# A helical minibinder against PhoP

The starting design is a 66-residue minibinder that lays two helices against the alkaline phosphatase synthesis transcriptional regulatory protein PhoP from Planctomycetota, possibly a single domain of that protein. All structures here are computer models, and all binding effects are predicted from them rather than measured.

Target sequence: MEIKKILIAEDNPGLARVLAFKFKSCGYTPVSCADGQLAWDAFQADQFAAVVSDQEMPNMTGVELCQHVRSVNPDIPLFLVTGRQLELANTDAVASLDLSQIFAKPFSPGNVVKAVEAAIVKCGASA

Starting design: NKLSEAEKREAIETLLEDLRLFAGEQMKLMIDYAKAGDRKKLRKAFYELKEFREGTMELIEAVLKQ

Predicted starting complex, target first:
Amino acid sequence: MEIKKILIAEDNPGLARVLAFKFKSCGYTPVSCADGQLAWDAFQADQFAAVVSDQEMPNMTGVELCQHVRSVNPDIPLFLVTGRQLELANTDAVASLDLSQIFAKPFSPGNVVKAVEAAIVKCGASA
Amino acid sequence: NKLSEAEKREAIETLLEDLRLFAGEQMKLMIDYAKAGDRKKLRKAFYELKEFREGTMELIEAVLKQ
Repeated sequence: MEIKKILIAEDNPGLARVLAFKFKSCGYTPVSCADGQLAWDAFQADQFAAVVSDQEMPNMTGVELCQHVRSVNPDIPLFLVTGRQLELANTDAVASLDLSQIFAKPFSPGNVVKAVEAAIVKCGASA
Repeated sequence: NKLSEAEKREAIETLLEDLRLFAGEQMKLMIDYAKAGDRKKLRKAFYELKEFREGTMELIEAVLKQ
């Protein structure tokens, strides 16, 4: 059975809905969480094909969420969305995460879905 | 990285088309729920559309300011 669930960590409910709609229209099952802790809880309770997280969240940042995910899954495609792409990309924390991509705000939901889909295919083909 | 002018146009077009599709679905549901007197479902559909519209406009505004 193919895993079609995409974990979306985004505290802005409008942005979460826009992303979820685009993933759903492309055949995925989006699961949206409003903060990083809720996203981490959801990740541990189910299997996901990819994680797309906003960096700027209360309680747990996107980098922190990705660190948790990498502690149990070295291979899943991880994506961050941030208003500070260059600054974030130059941190030691990001270097160790093996992120598939960091998207700058503003982003195109279609381009996010295309990048996630490509990373899932690449991950599956390597298996 | 900043979007090219072509990428900005495509992003706005895609965002507006997605809003059009989502709003069409939600408005159809809202009409049905209003006819049925189902205020709980009507309220839910209304706020889902409002949230989607707000998210769409936020992304478009950010593209226009870039």

The binder's first helix runs past target F21, K22 and P109. Its second helix crosses the target helix bearing P13, R17 and V18, and ends beside the target loop containing P106 and F107. Each mutant is made from, and compared with, the best design so far.

## The first helix and target F21

D18->V/E25->G is predicted to weaken binding greatly. Binder D18 rests against target F21 and K22 and forms a salt bridge with the lysine, while E25, further along the first helix, has no stable partner. The mutant cannot be placed with confidence. Valine cannot pair with a charge and glycine tends to loosen a helix, so either swap could be responsible. Neither is kept.

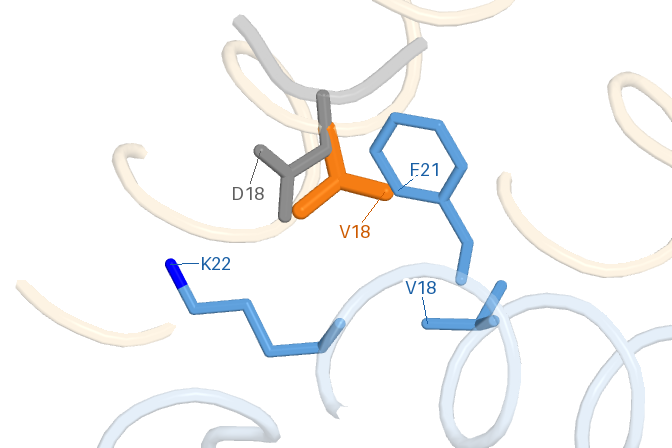
Binder D18->V beside target V18, F21 and K22, with the old side chain in gray, the new one in orange and target residues in blue. Each close-up shows one of several predicted models, with close polar atoms joined by dashes; the text counts only contacts that most of the models share.

L21->E is also expected to reduce affinity sharply, and is dropped. This first-helix leucine only grazes target F21, yet with glutamate the binding mode becomes uncertain. So light a contact hardly explains the loss, though a carboxylate may be poorly accommodated at the edge of an aromatic patch.

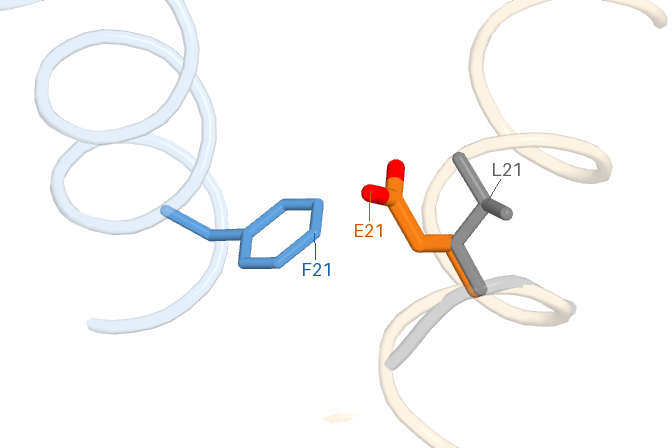
Binder L21->E near target F21, with the mutant laid onto the earlier design's pose.

## Along the second helix and across to the first

With L59->T, predicted binding is reduced. Binder L59, on the second helix, fits against target L15, F107 and P109, whereas the threonine mutant finds no reliable position. Threonine is shorter, more polar and less suited to a helix, and probably fills this hydrophobic hollow less well. The leucine stays.

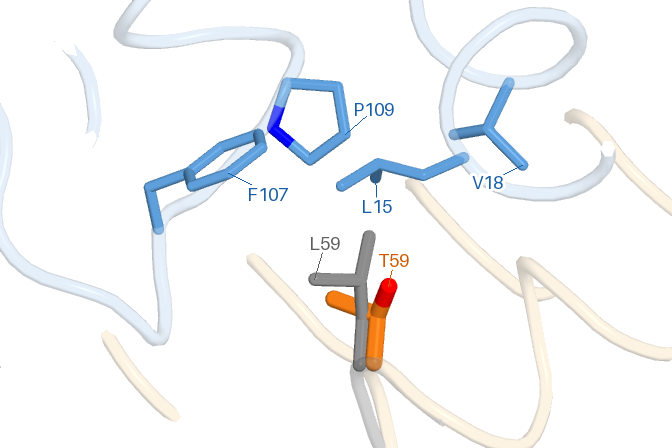
Binder L59->T among target L15, V18, F107 and P109.

F22->Y/E58->G is predicted to improve binding. On the binder's first helix, tyrosine lies against target F21 as phenylalanine did. On the second, glycine gives up the hydrogen bond from E58 to target N12, and binder Q66 also loses its packing with target P106. These contacts do not explain the gain, and neither swap can be credited alone, but that hydrogen bond appears dispensable. This mutant becomes the best design so far.

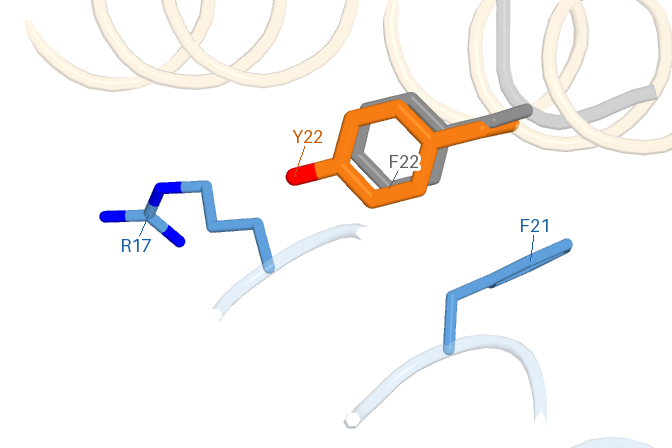
Binder F22->Y beside target R17 and F21.

With E48->Q/L59->R, the modelled interface deteriorates severely. In the best design so far, second-helix E48 leans on target R17 and forms a salt bridge with it; the neutral glutamine merely brushes target N12. Arginine at binder position 59 still meets target F107 and gains a hydrogen bond to the backbone of P106, but leaves L15 and P109. The binder adopts a different pose, plausibly because one charge is removed from a pair and another is introduced into a hydrophobic site. Both swaps are discarded.

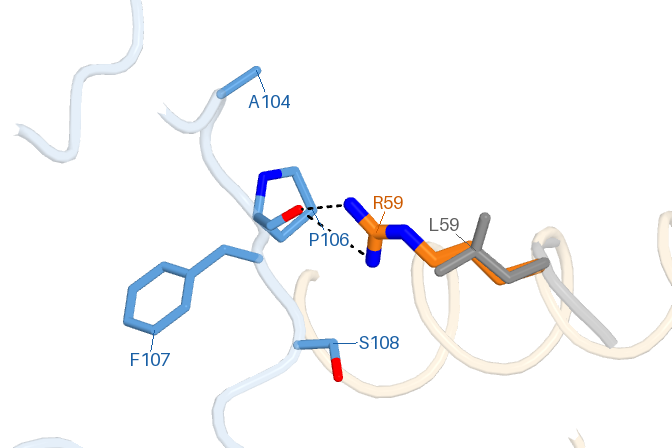
Binder L59->R near target P106, F107 and S108, with the old binder laid onto the new pose.

F52->Y/T56->D is predicted to impair binding heavily and is not retained. Binder F52, midway along the second helix, nestles among target R17, V18 and F21, and T56, a turn later, just reaches target V18. No dependable arrangement emerges for the mutant. The added hydroxyl and carboxylate may both be hard to bury against this largely nonpolar surface, although their effects cannot be separated.

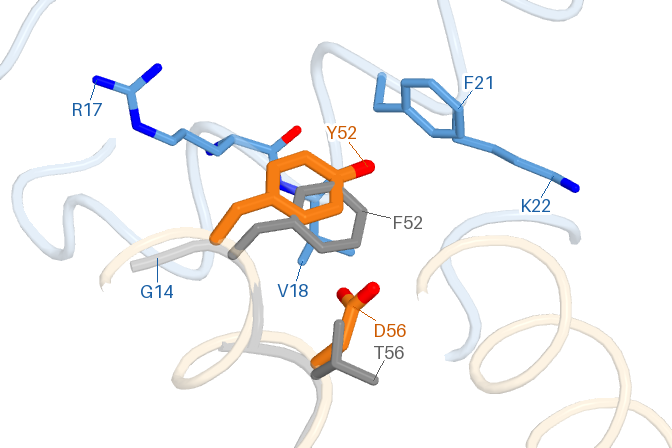
Binder F52->Y/T56->D near target R17, V18 and F21, with the mutant laid onto the earlier design's pose.

## Beside the target loop

A62->F is expected to reduce affinity by a large margin. Binder A62, late in the second helix, sits against target P106, and with phenylalanine the model no longer settles on a pose. The likely reason is crowding: a methyl group lets the helix approach the proline closely, where a ring might hold it away. Alanine is kept.

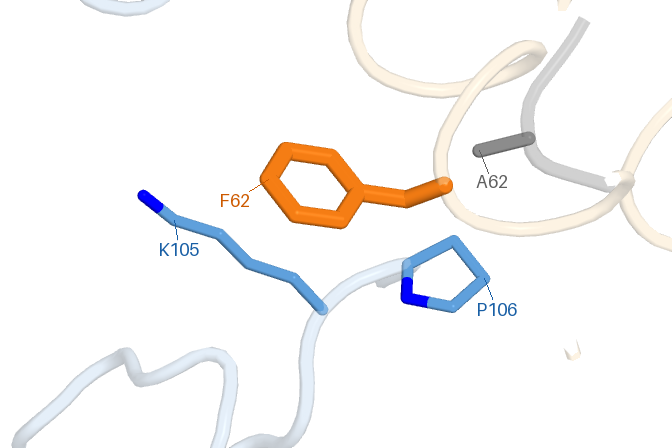
Binder A62->F beside target K105 and P106.

A11->Q is predicted to strengthen binding. The first-helix alanine scarcely reaches target S108, while the longer glutamine packs against it. Binder V63 loses its contact with target P106, but the net effect is favorable. A flexible, uncharged polar side chain seems well suited to spanning the gap to a loop serine. The swap joins the best design so far.

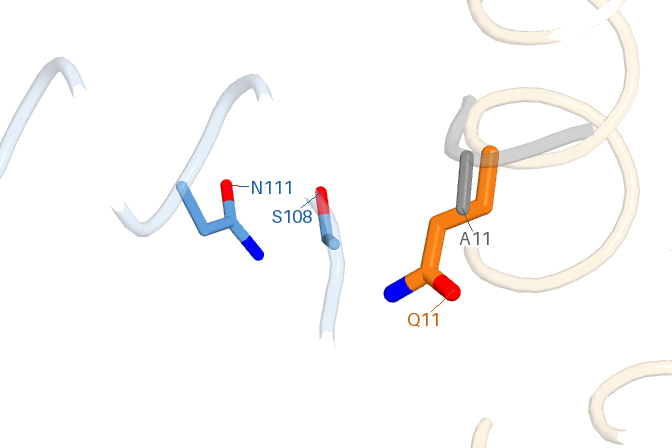
Binder A11->Q beside target S108 and N111.

## The helical face bearing target R17 and K22

With E48->Y/E51->L, predicted binding is greatly reduced. Both of these second-helix glutamates form salt bridges with target R17, and E51 also rests on target P13. The mutant's placement is uncertain. Tyrosine and leucine offer nonpolar surface but no negative charge, which probably leaves the arginine without a suitable partner. Both glutamates remain.

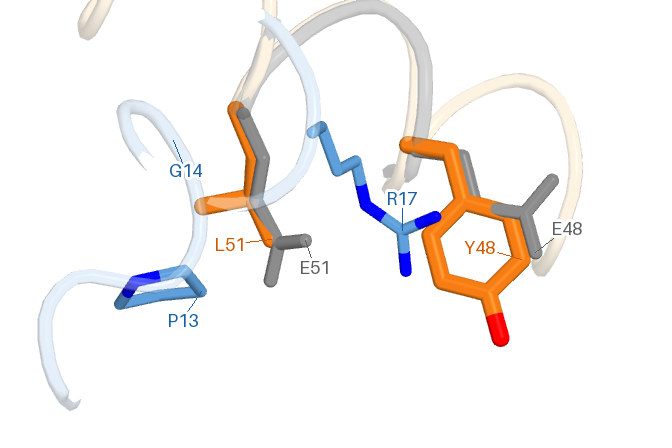
Binder E48->Y/E51->L near target P13, G14 and R17, with the mutant laid onto the earlier design's pose.

Y47->D leaves predicted binding essentially unchanged and is not adopted. Although this second-helix position is next to binder E48, neither tyrosine nor aspartate makes lasting contact with the target. Extra negative charge seems to achieve little when it has no partner within reach.

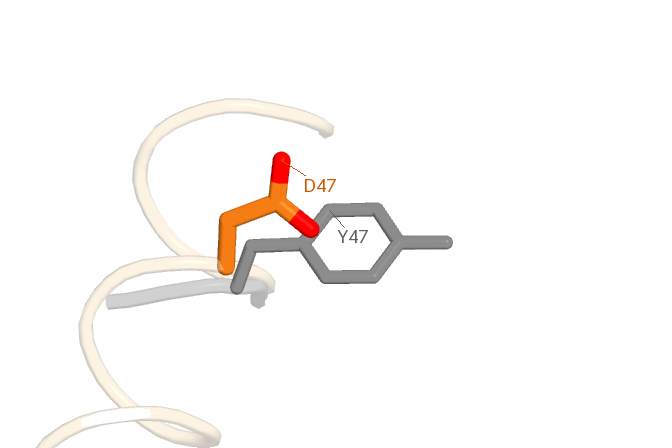
Binder Y47->D, with no target residue close enough to be drawn.

D18->N/E51->V is predicted to weaken binding drastically. Binder D18 pairs with target K22 from the first helix, and E51 with target R17 from the second. With both acids replaced, no convincing pose is found. Asparagine keeps roughly the shape of aspartate without its charge, which hints that the charge matters, but the valine could equally account for the loss. The mutant is set aside.

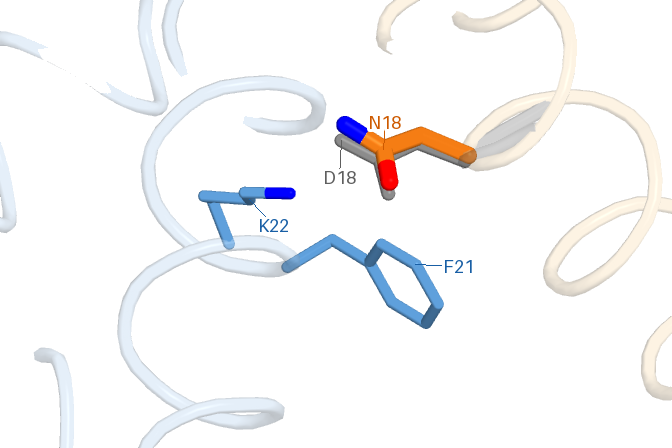
Binder D18->N near target F21 and K22, with the mutant laid onto the earlier design's pose.

On F52->E, the modelled interface deteriorates markedly. The binder loses the ring that covers target R17, V18 and F21, and its position becomes doubtful. Glutamate might seem a natural partner for the arginine, but at this spot it would also face valine and phenylalanine. Together with the earlier mutant containing tyrosine here, this suggests a preference for a wholly nonpolar side chain. Binder F52 is retained.

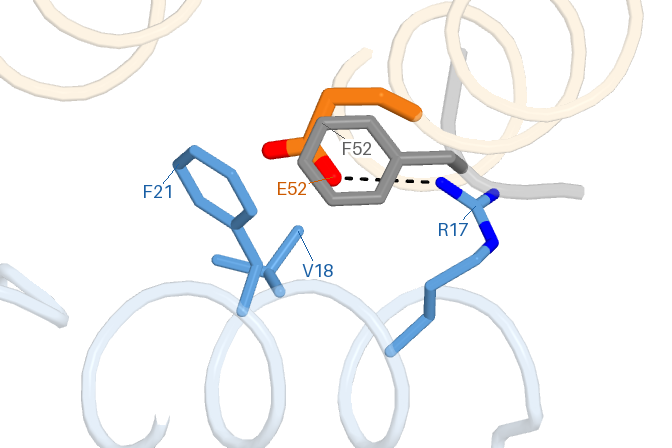
Binder F52->E among target R17, V18 and F21.

T14->D/G55->A is expected to enhance affinity. On the binder's first helix, threonine has only a glancing contact with target K22, whereas aspartate forms a salt bridge with it. On the second, glycine hardly meets target G14, L15 and V18, whereas alanine fits against G14 and L15. Its methyl group may fill the space left by the target's own glycine, and alanine generally stabilizes helices. Either swap or both could supply the gain, and both enter the best design so far.

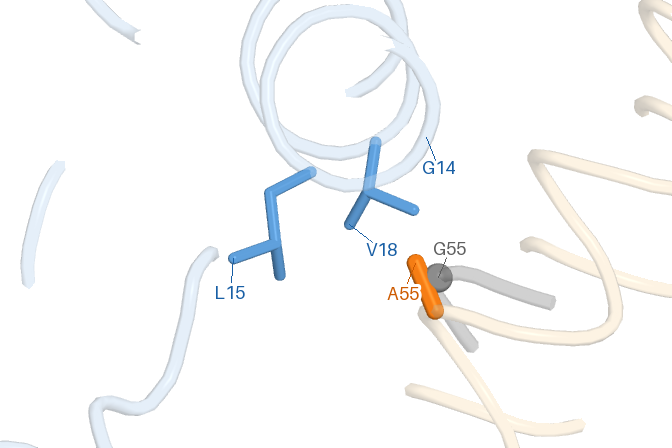
Binder G55->A against target G14, L15 and V18.

## The periphery and the P106 side of the interface

With S4->T/Y47->D, predicted binding stays about the same. Binder position 4 lies in the N-terminal loop and position 47 in the second helix, and neither engages the target steadily before or after. This agrees with the earlier result for Y47->D, and neither swap is carried forward.

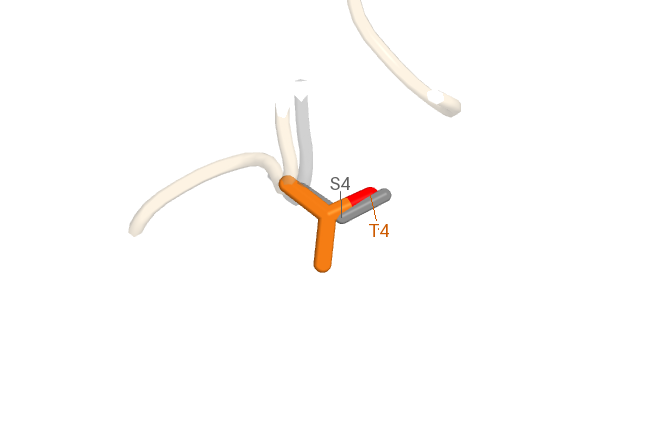
Binder S4->T, with no target residue near enough to be drawn.

L59->R is predicted to impair binding severely. The second-helix leucine now packs against target L15 and P109. Arginine again abandons these for target F107 and a hydrogen bond to the P106 backbone, and the pose again shifts. Arginine is thus damaging even with binder E48 intact. As with threonine, the likely cost is the loss of a well-fitted hydrophobic side chain, which the new hydrogen bond does not repay. Leucine is kept.

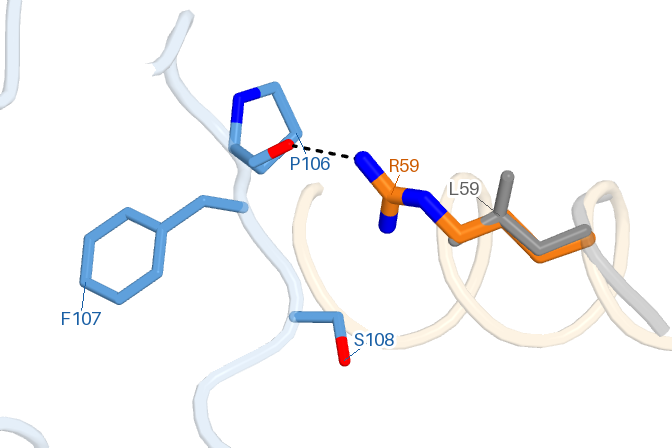
Binder L59->R near target P106, F107 and S108, with the old binder laid onto the new pose.

Q66->G makes no appreciable difference to predicted binding and is not taken up. The binder's C-terminal glutamine, in a loop, by now only skims target P106, and glycine has no sustained contact. That marginal touch seems to contribute little.

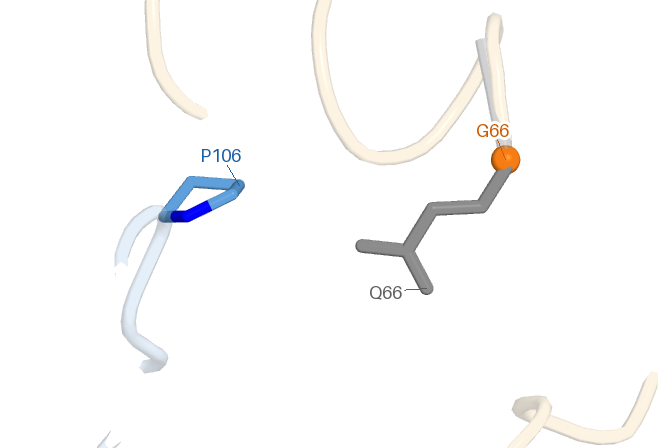
Binder Q66->G beside target P106.

## What the PhoP surface asks of a binder

The best design overall carries A11->Q/T14->D/F22->Y/G55->A/E58->G. It is predicted to bind far more strongly than the starting design, and its interface is modelled with confidence.

Final design: NKLSEAEKREQIEDLLEDLRLYAGEQMKLMIDYAKAGDRKKLRKAFYELKEFREATMGLIEAVLKQ

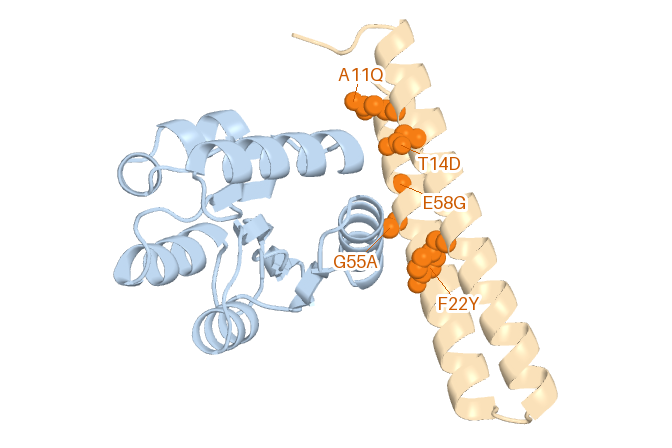
The whole final complex, with the target in pale blue, the binder in pale orange and the side chains that differ from the start as orange spheres.

The predictions favor a hydrophobic center: binder F52 over target R17, V18 and F21, and binder L59 against target L15 and P109. Binder L21 and an aromatic ring at position 22 flank target F21, while binder L15, which is never varied, covers target P109. Where the second helix comes close to the target, small side chains are preferred, with A62 at target P106 and A55 at target G14 and L15.

Around this center, the models favor acids that reach the target's basic residues: binder E48 and E51 for target R17, and binder D14 and D18 for target K22. The evidence for these, as for A55, comes from paired swaps, so their individual shares are uncertain. At the edge, glutamine at binder position 11 improves on alanine beside target S108.

The predictions argue against glutamate at binder positions 21 and 52, polar or charged replacements for L59, bulk at position 62, and removing the acids that face target R17 and K22. Binder positions 4, 47 and 66 appear indifferent to the swaps tried.